Biochemist: The target is a beta-lactamase hydrolase-like protein from Alphaproteobacteria: MKHDRDFNPEYGTPVEISPGIRRLTAENPGPFTFRGTNSYLLGSRRLVVVDPGPALPGHLNAILKAADGATIEAILVTHTHMDHSPGARLLKNETGAPIVGCGPHRAARDLFEGEVNPLDSSGDKEHIPDRLLTDSETFTATEFSIETIATPGHTANHLCFAIQGEDIILSADHVMGWSTSIVAPPDGAMRDYMTSIEKMLDRSENTYFPGHGGRIHDAHSYVLDLKQHRLNREASILATVSERERTIKEIVAELYAEVNPSLHPAAGLSVYAHLEDLVERGLVSARPDLSLTAGYKRTA

The starting design is a 76-residue minibinder: MTEILRESMFEQLEALLQMIKIYFGDDDDNEPVEEFVEELRERIDKAFDDDDDDDDEEAFDKIIELFADLIEVLND

The predicted pose of the binder on its target:
Amino acid sequence: MKHDRDFNPEYGTPVEISPGIRRLTAENPGPFTFRGTNSYLLGSRRLVVVDPGPALPGHLNAILKAADGATIEAILVTHTHMDHSPGARLLKNETGAPIVGCGPHRAARDLFEGEVNPLDSSGDKEHIPDRLLTDSETFTATEFSIETIATPGHTANHLCFAIQGEDIILSADHVMGWSTSIVAPPDGAMRDYMTSIEKMLDRSENTYFPGHGGRIHDAHSYVLDLKQHRLNREASILATVSERERTIKEIVAELYAEVNPSLHPAAGLSVYAHLEDLVERGLVSARPDLSLTAGYKRTA
Amino acid sequence: MTEILRESMFEQLEALLQMIKIYFGDDDDNEPVEEFVEELRERIDKAFDDDDDDDDEEAFDKIIELFADLIEVLND
Repeated sequence: MKHDRDFNPEYGTPVEISPGIRRLTAENPGPFTFRGTNSYLLGSRRLVVVDPGPALPGHLNAILKAADGATIEAILVTHTHMDHSPGARLLKNETGAPIVGCGPHRAARDLFEGEVNPLDSSGDKEHIPDRLLTDSETFTATEFSIETIATPGHTANHLCFAIQGEDIILSADHVMGWSTSIVAPPDGAMRDYMTSIEKMLDRSENTYFPGHGGRIHDAHSYVLDLKQHRLNREASILATVSERERTIKEIVAELYAEVNPSLHPAAGLSVYAHLEDLVERGLVSARPDLSLTAGYKRTA
Repeated sequence: MTEILRESMFEQLEALLQMIKIYFGDDDDNEPVEEFVEELRERIDKAFDDDDDDDDEEAFDKIIELFADLIEVLND
């Protein structure tokens, strides 16, 4: 699978990516965010702002400057990681615009006894929408109509937004061109993620604009490649536990032998997400129970 | 480039390290990741605190590529 890392964030400058649609990238680069979080401004006189980003005053000011006195009609939020939603409260406080979109932050499942959510500090626990959007619901704004696509997996509350008439989906962190998405149980769920990928394959839009990095051309083909990549990894994991019970550490040592050993613990997080899915589907058993330290073996 | 960009990278590297440590505890397997994260911190400090600001964009791009390589493994 080939990722596209050719992206100029152009910090502080709104970039017109399609007629009436602008991108503004926040100054929050890092391993989780690539070159920063993308906010999208839909319209010219009455704007919808999608994912106003982290609580960075400079980014809020860049959004307000790009609005240039236009009315902000609504603030749409795709999901509740700290790099996407906190700016929504700041922007609402400055403009009075309602927060619309995903619901409050939640884990994809209840935590097991003694389990810690590894992304707990990444979740915006203060997010409360003024209006919740659900799957297939259309949000009708003055200059654009926006169809909601519920895509749980990266987070339980994740939404993509299809812009009607534009052949565009704002894919946020569900589908990105620069990298695959983090799916870390219990904050996310691989089974949900793969179901949400199937939902995207049923769509006809050719262009995605993600929460991080550049546009995705030929979106259907790219999503097919992404699905196949995840299925190939799943198949490799299943094969390693077919002859005998193995721990996550043993699986990683076999499948990532050619990867820098410093990165093996990180690979273990991905392996655990796939194992959770396989266990839920009855294809793998965990002994004594699903955990980071369990033994895993293919079921008969 | 700016101190804001540097601070974001440091905050996210620390968050990444804590995520892995919570996920695997204080197991010996975390030491290689801790060393790798510390190496990345040193590269960031060198790139942004050097007197020669003309190289900042190239240093920034190189650090971003290292992040992308790291994340590719994590999100596999």

How does it sit?

Structural biologist: All structures and outcomes here are computed predictions, with no binding measurements behind them. The binder has three helices. The first lies along the target's Asn28–Thr33 loop, the second meets target Ser262, Leu263 and Pro265, and the third offers acidic side chains to target Arg5 and Arg35.

Biochemist: Is the mutant with p.Asp27Phe, p.Val33Phe and p.Leu74Ile harmful or helpful to the complex?

Structural biologist: Helpful, by prediction, so it becomes the current lead. Binder Asp27 only grazes target Lys249, whereas Phe27 rests against it and Pro265. Binder residue 33 moves from target Pro265 to Ser262 and Leu263, while Ile74 keeps leucine's partners, target Ala266 and Leu269. The rings plausibly bury more nonpolar surface, though no substitution is isolated.

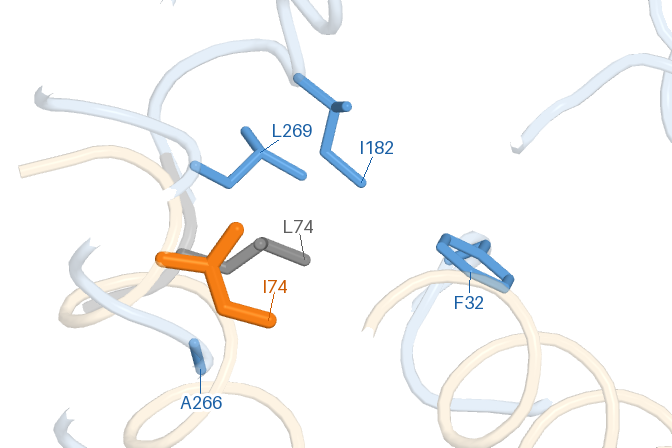
Binder p.Leu74Ile, old side chain gray and new orange, with target Phe32, Ile182, Ala266 and Leu269 in blue. Here and below, any dashes link polar atoms that lie close in one sampled model; a bond that most other predictions lack is treated as absent in the text.

Biochemist: Does adding p.Leu16Met, p.Val73Ile and p.Asn75Thr improve binding, or is it a liability?

Structural biologist: Neither; it's predicted to be neutral, and the lead stands. Binder Met16 still covers target Pro31 and Phe32, Ile73 trades target Val259 for Ala266, and Thr75, like asparagine, hydrogen-bonds to target Thr180. Similar side chains seem to do similar jobs.

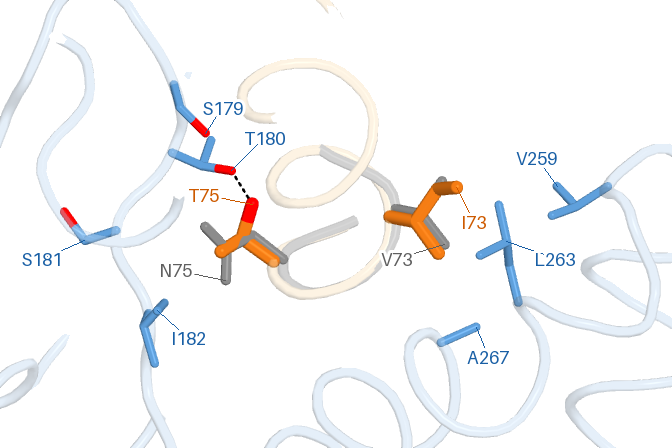
Binder p.Asn75Thr and p.Val73Ile, with target Thr180, Ile182, Val259 and Leu263.

Biochemist: Is the mutant with p.Phe24Leu, p.Asp61Asn and p.Asn75Ala worth pursuing?

Structural biologist: Not for binding, which is modelled as unchanged. The binder's smaller Leu24 keeps target Pro265 but loses Gly268, Leu269 and Leu292. Binder Asn61 replaces a salt bridge to target Arg35 with a hydrogen bond, and Ala75 bonds to target Thr180 and Arg230 through its backbone, which needs no polar side chain.

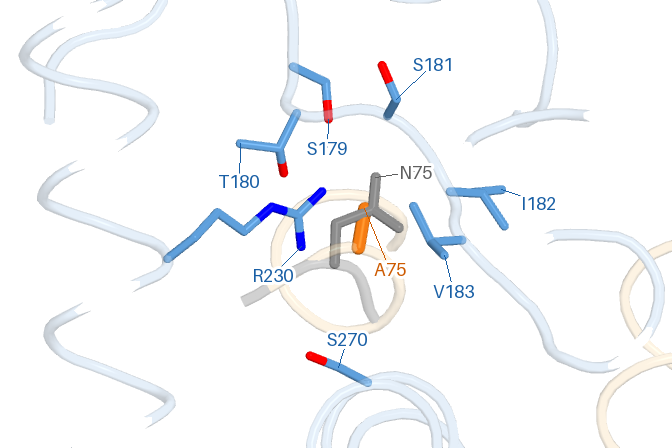
Binder p.Asn75Ala, with target Thr180, Ile182 and Arg230.

Biochemist: Evaluate p.Leu5Ile, p.Tyr23Met and p.Phe27Tyr: better binder, worse, or equivalent?

Structural biologist: Equivalent, as computed. Binder Ile5 retains leucine's contacts, but Met23 loses tyrosine's hydrogen bond to the target Pro185 backbone, and Tyr27 lets go of target Lys249 and Pro265. The contacts don't explain why those losses are tolerated.

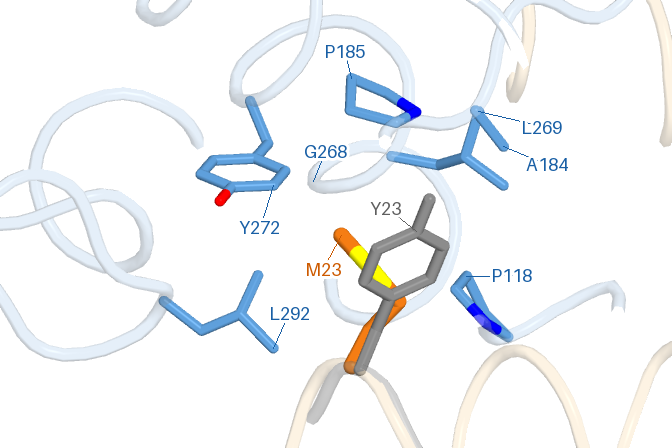
Binder p.Tyr23Met, with target Pro118, Pro185, Tyr272 and Leu292.

Biochemist: With p.Ser8Ala, p.Ile22Pro and p.Asn75Asp, does it bind more tightly or more loosely than the current lead?

Structural biologist: More loosely, in the prediction. Binder Ala8 lacks the hydroxyl that bonds to the backbone of target Asn28 and Pro29. Binder Pro22 gives up isoleucine's fit against target Val116 and Pro118, and may strain its helix. Binder Asp75 still bonds to target Thr180 and Arg230, so the other substitutions look likelier causes.

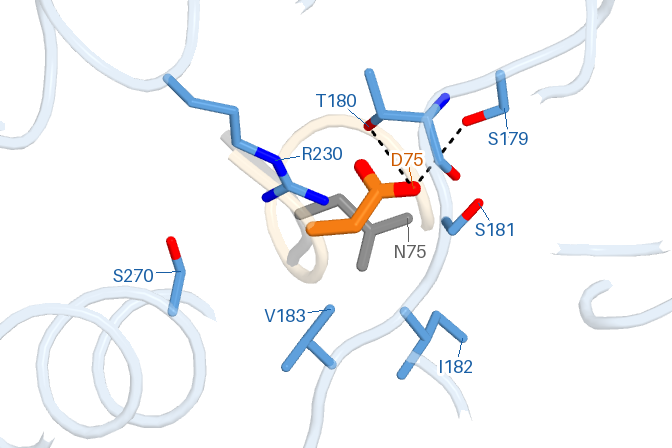
Binder p.Asn75Asp, with target Thr180, Ser181 and Arg230.

Biochemist: Are p.Phe60Tyr, p.Ala68Pro and p.Glu72Lys harmful or helpful?

Structural biologist: Harmful, as modelled. The binder's new Tyr60 hydroxyl reaches the backbone of target Phe34 and Arg35, but the hold on target Arg5 unravels. Binder Pro68 loses alanine's backbone bond to it, and the salt bridges from Glu65 and Glu72 disappear. Binder Lys72 also sits near target Arg233, where repulsion may add to the cost.

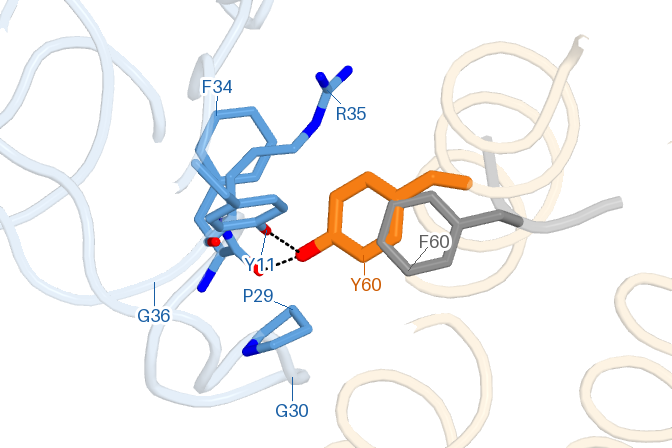
Binder p.Phe60Tyr, with target Pro29, Phe34 and Arg35.

Biochemist: Do p.Ile4Leu, p.Ile71Glu and p.Asn75Ser improve binding, or are they a liability?

Structural biologist: Neither; the computed effect is neutral. Binder residue 4 stays against target Glu27, and Ser75 still bonds to target Thr180. Binder Glu71 keeps isoleucine's contacts with target Pro31 and Trp178 and adds a hydrogen bond to Ser179, perhaps offsetting the cost of a charge among nonpolar neighbours.

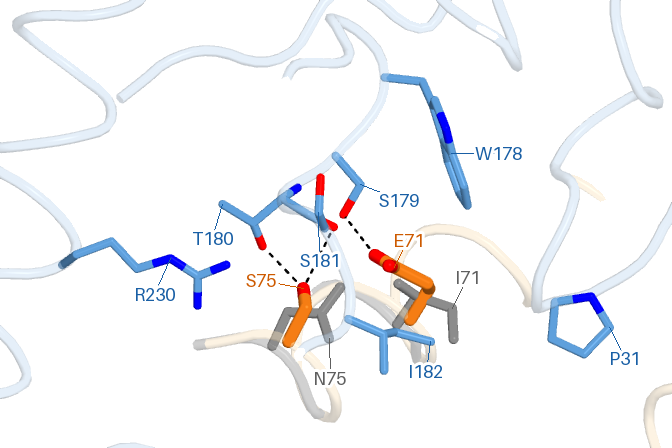
Binder p.Asn75Ser and p.Ile71Glu, with target Pro31, Trp178, Ser179 and Thr180.

Biochemist: Is the mutant with p.Phe33Val, p.Ala68Thr and p.Asp69Arg worth pursuing?

Structural biologist: No, it's predicted to bind far worse. Binder Val33 leaves target Ser262 and Leu263 for Pro265. Target Arg5 loses its salt bridges to binder residues 65 and 69, and its backbone bond to residue 68. Reversing a charge beside that arginine is probably costly.

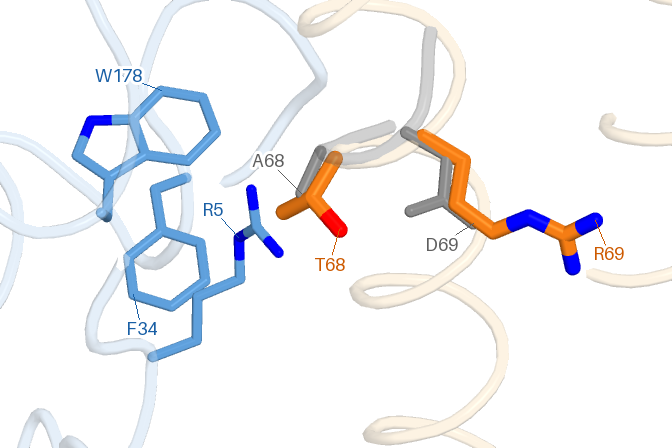
Binder p.Ala68Thr and p.Asp69Arg, with target Arg5, Phe34 and Trp178.

Biochemist: Evaluate p.Leu13Glu, p.Leu16Phe and p.Glu72Lys: better, worse, or equivalent?

Structural biologist: A far worse binder, by prediction. Binder residue 13 only brushes target Pro31 either way, and Phe16 keeps leucine's partners, target Pro31 and Phe32. The visible loss is binder Glu72's salt bridge to target Arg5, though that alone may not explain so large a drop.

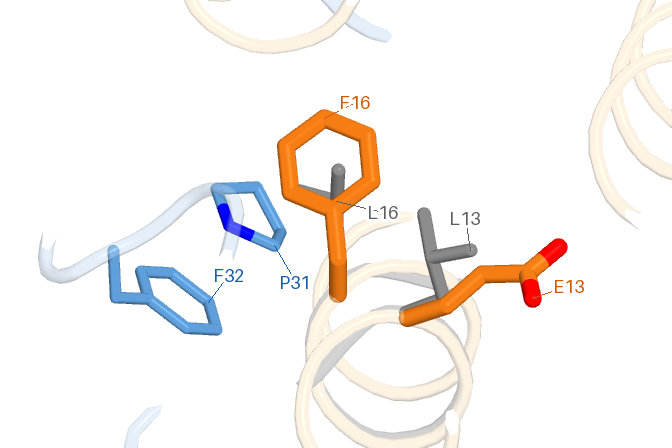
Binder p.Leu16Phe and p.Leu13Glu, with target Pro31 and Phe32.

Biochemist: Do p.Phe33Asn, p.Phe36Ser and p.Glu65Trp make binding tighter or looser than the current lead's?

Structural biologist: Much looser, as modelled. The binder's small, polar Asn33 and Ser36 abandon target Leu263, which both phenylalanines cover, and Trp65 cannot replace glutamate's salt bridge to target Arg5. Lost burial and lost charge pairing may both contribute.

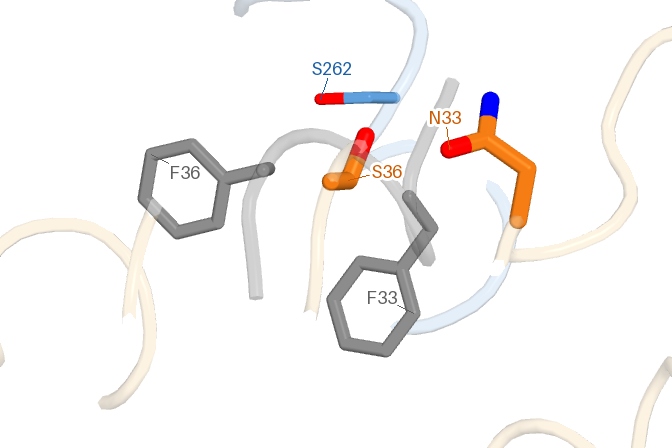
Binder p.Phe33Asn and p.Phe36Ser, with target Ser262 and the old binder overlaid on the new pose.

Biochemist: Are p.Asp26Leu, p.Phe36Tyr and p.Asn75Ala harmful or helpful?

Structural biologist: Helpful, in the prediction, and this mutant becomes the current lead. Binder Asp26 has no lasting partner, whereas Leu26 nestles against target Ile248, Leu292 and Thr293. Binder Tyr36 stays on target Leu263, and Ala75 keeps target Thr180, Ile182 and Arg230. The new hydrophobic patch is a plausible reason, but the substitutions come together.

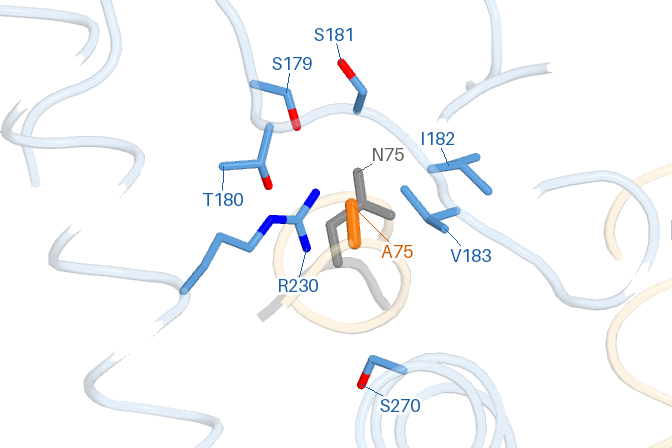
Binder p.Asn75Ala, with target Thr180, Ile182 and Arg230.

Biochemist: Does adding p.Ile22Arg, p.Phe67Ile and p.Ile71Leu improve binding, or is it a liability?

Structural biologist: It's a predicted liability. Binder Arg22 gains a salt bridge to target Glu115 but leaves Val116. Binder Ile67 loses target Gly30, and Leu71 loses target Ile182. The new charge pair apparently cannot make up for thinner packing.

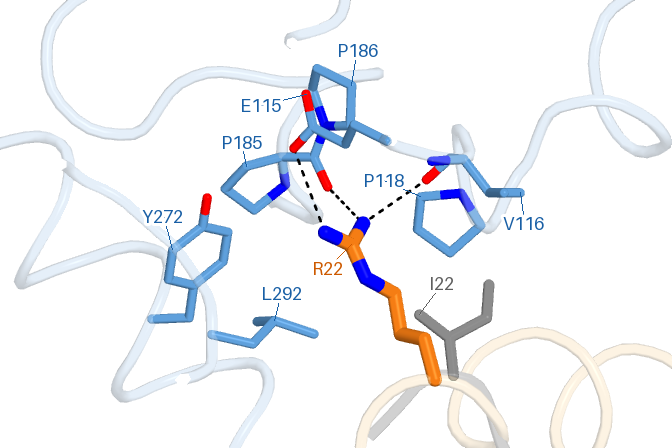
Binder p.Ile22Arg, with target Glu115, Val116, Pro118 and Pro185.

Biochemist: Is the mutant with p.Met19Leu, p.Ile71Thr and p.Ala75Trp worth pursuing?

Structural biologist: No, it's expected to bind worse. Binder Leu19 loses target Pro118, and Thr71 exchanges target Pro31 and Ile182 for a hydrogen bond to Ser179. Binder Trp75 newly reaches target Phe32 and Ser181. Either its bulk or the lost nonpolar contacts could be responsible.

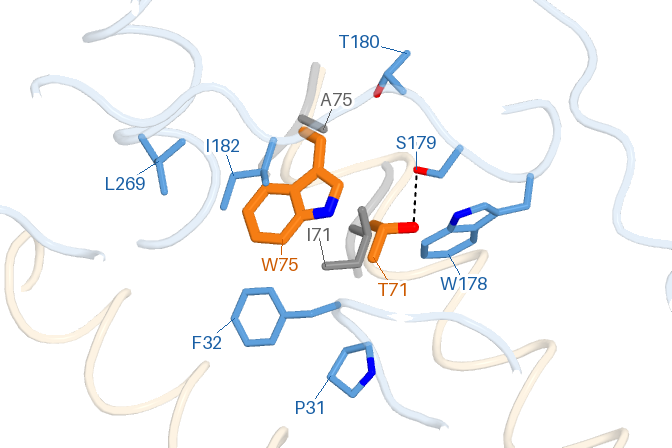
Binder p.Ala75Trp and p.Ile71Thr, with target Pro31, Phe32, Ser179 and Ile182.

Biochemist: Evaluate p.Ile4Asp, p.Ala15Ile and p.Ile71Val: better, worse, or equivalent?

Structural biologist: Equivalent, as computed. Binder Val71 preserves isoleucine's contacts with target Pro31, Trp178 and Ile182. Binder Ile15 meets target Phe32 more fully than alanine does, while Asp4 puts a negative charge near target Glu27. Those effects may cancel, or each may be small.

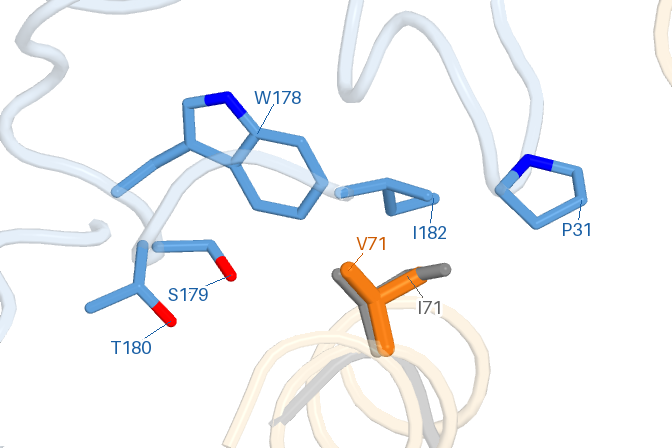
Binder p.Ile71Val, with target Pro31, Trp178 and Ile182.

Biochemist: With p.Ile4Asp, p.Ala15Ile and p.Val73Leu, is binding tighter or looser than the current lead's?

Structural biologist: Neither; it's predicted to bind about as well. Binder Asp4 and Ile15 behave as before. Leu73 swaps target Ala266 and Ala267 for Tyr256 and Val259 while keeping Leu263, seemingly an even trade.

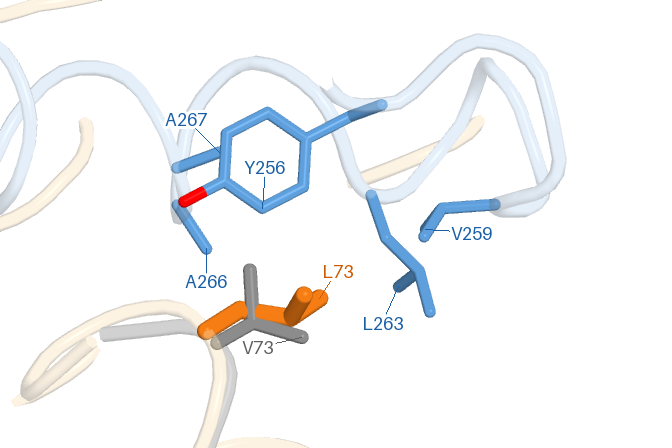
Binder p.Val73Leu, with target Tyr256, Val259, Leu263, Ala266 and Ala267.

Biochemist: Which design is best overall?

Structural biologist: The current lead, carrying p.Asp26Leu, p.Asp27Phe, p.Val33Phe, p.Phe36Tyr, p.Leu74Ile and p.Asn75Ala. It is predicted to be far better than the start, with a confidently modelled interface: MTEILRESMFEQLEALLQMIKIYFGLFDDNEPFEEYVEELRERIDKAFDDDDDDDDEEAFDKIIELFADLIEVIAD

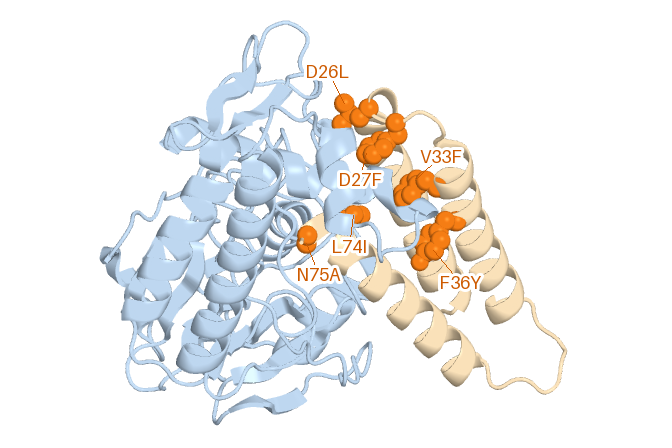
The final complex, target pale blue and binder pale orange, with side chains that differ from the start as orange spheres.

Biochemist: What does this target want from a binder?

Structural biologist: The predictions favor acidic residues at binder positions 65, 69 and 72, facing target Arg5; every mutant that loses one of those salt bridges fares worse. They favor keeping binder Ser8 and Gln12 hydrogen-bonded to the target's Asn28–Thr33 loop, with nonpolar packing from positions 16, 19, 22 and 67. The improved designs bring leucine at binder 26 against target Ile248 and Leu292, and rings at 27, 33 and 36 around target Lys249, Leu263 and Pro265.

Binder position 71 tolerates isoleucine, valine or glutamate, all reaching target Pro31, Trp178 and Ile182, while 75 accepts small, uncharged residues. Although grouped substitutions leave individual blame uncertain, the predictions argue against positive charges at binder 69 or 72, prolines within the contacting helices, and small polar replacements for the rings at 33 and 36.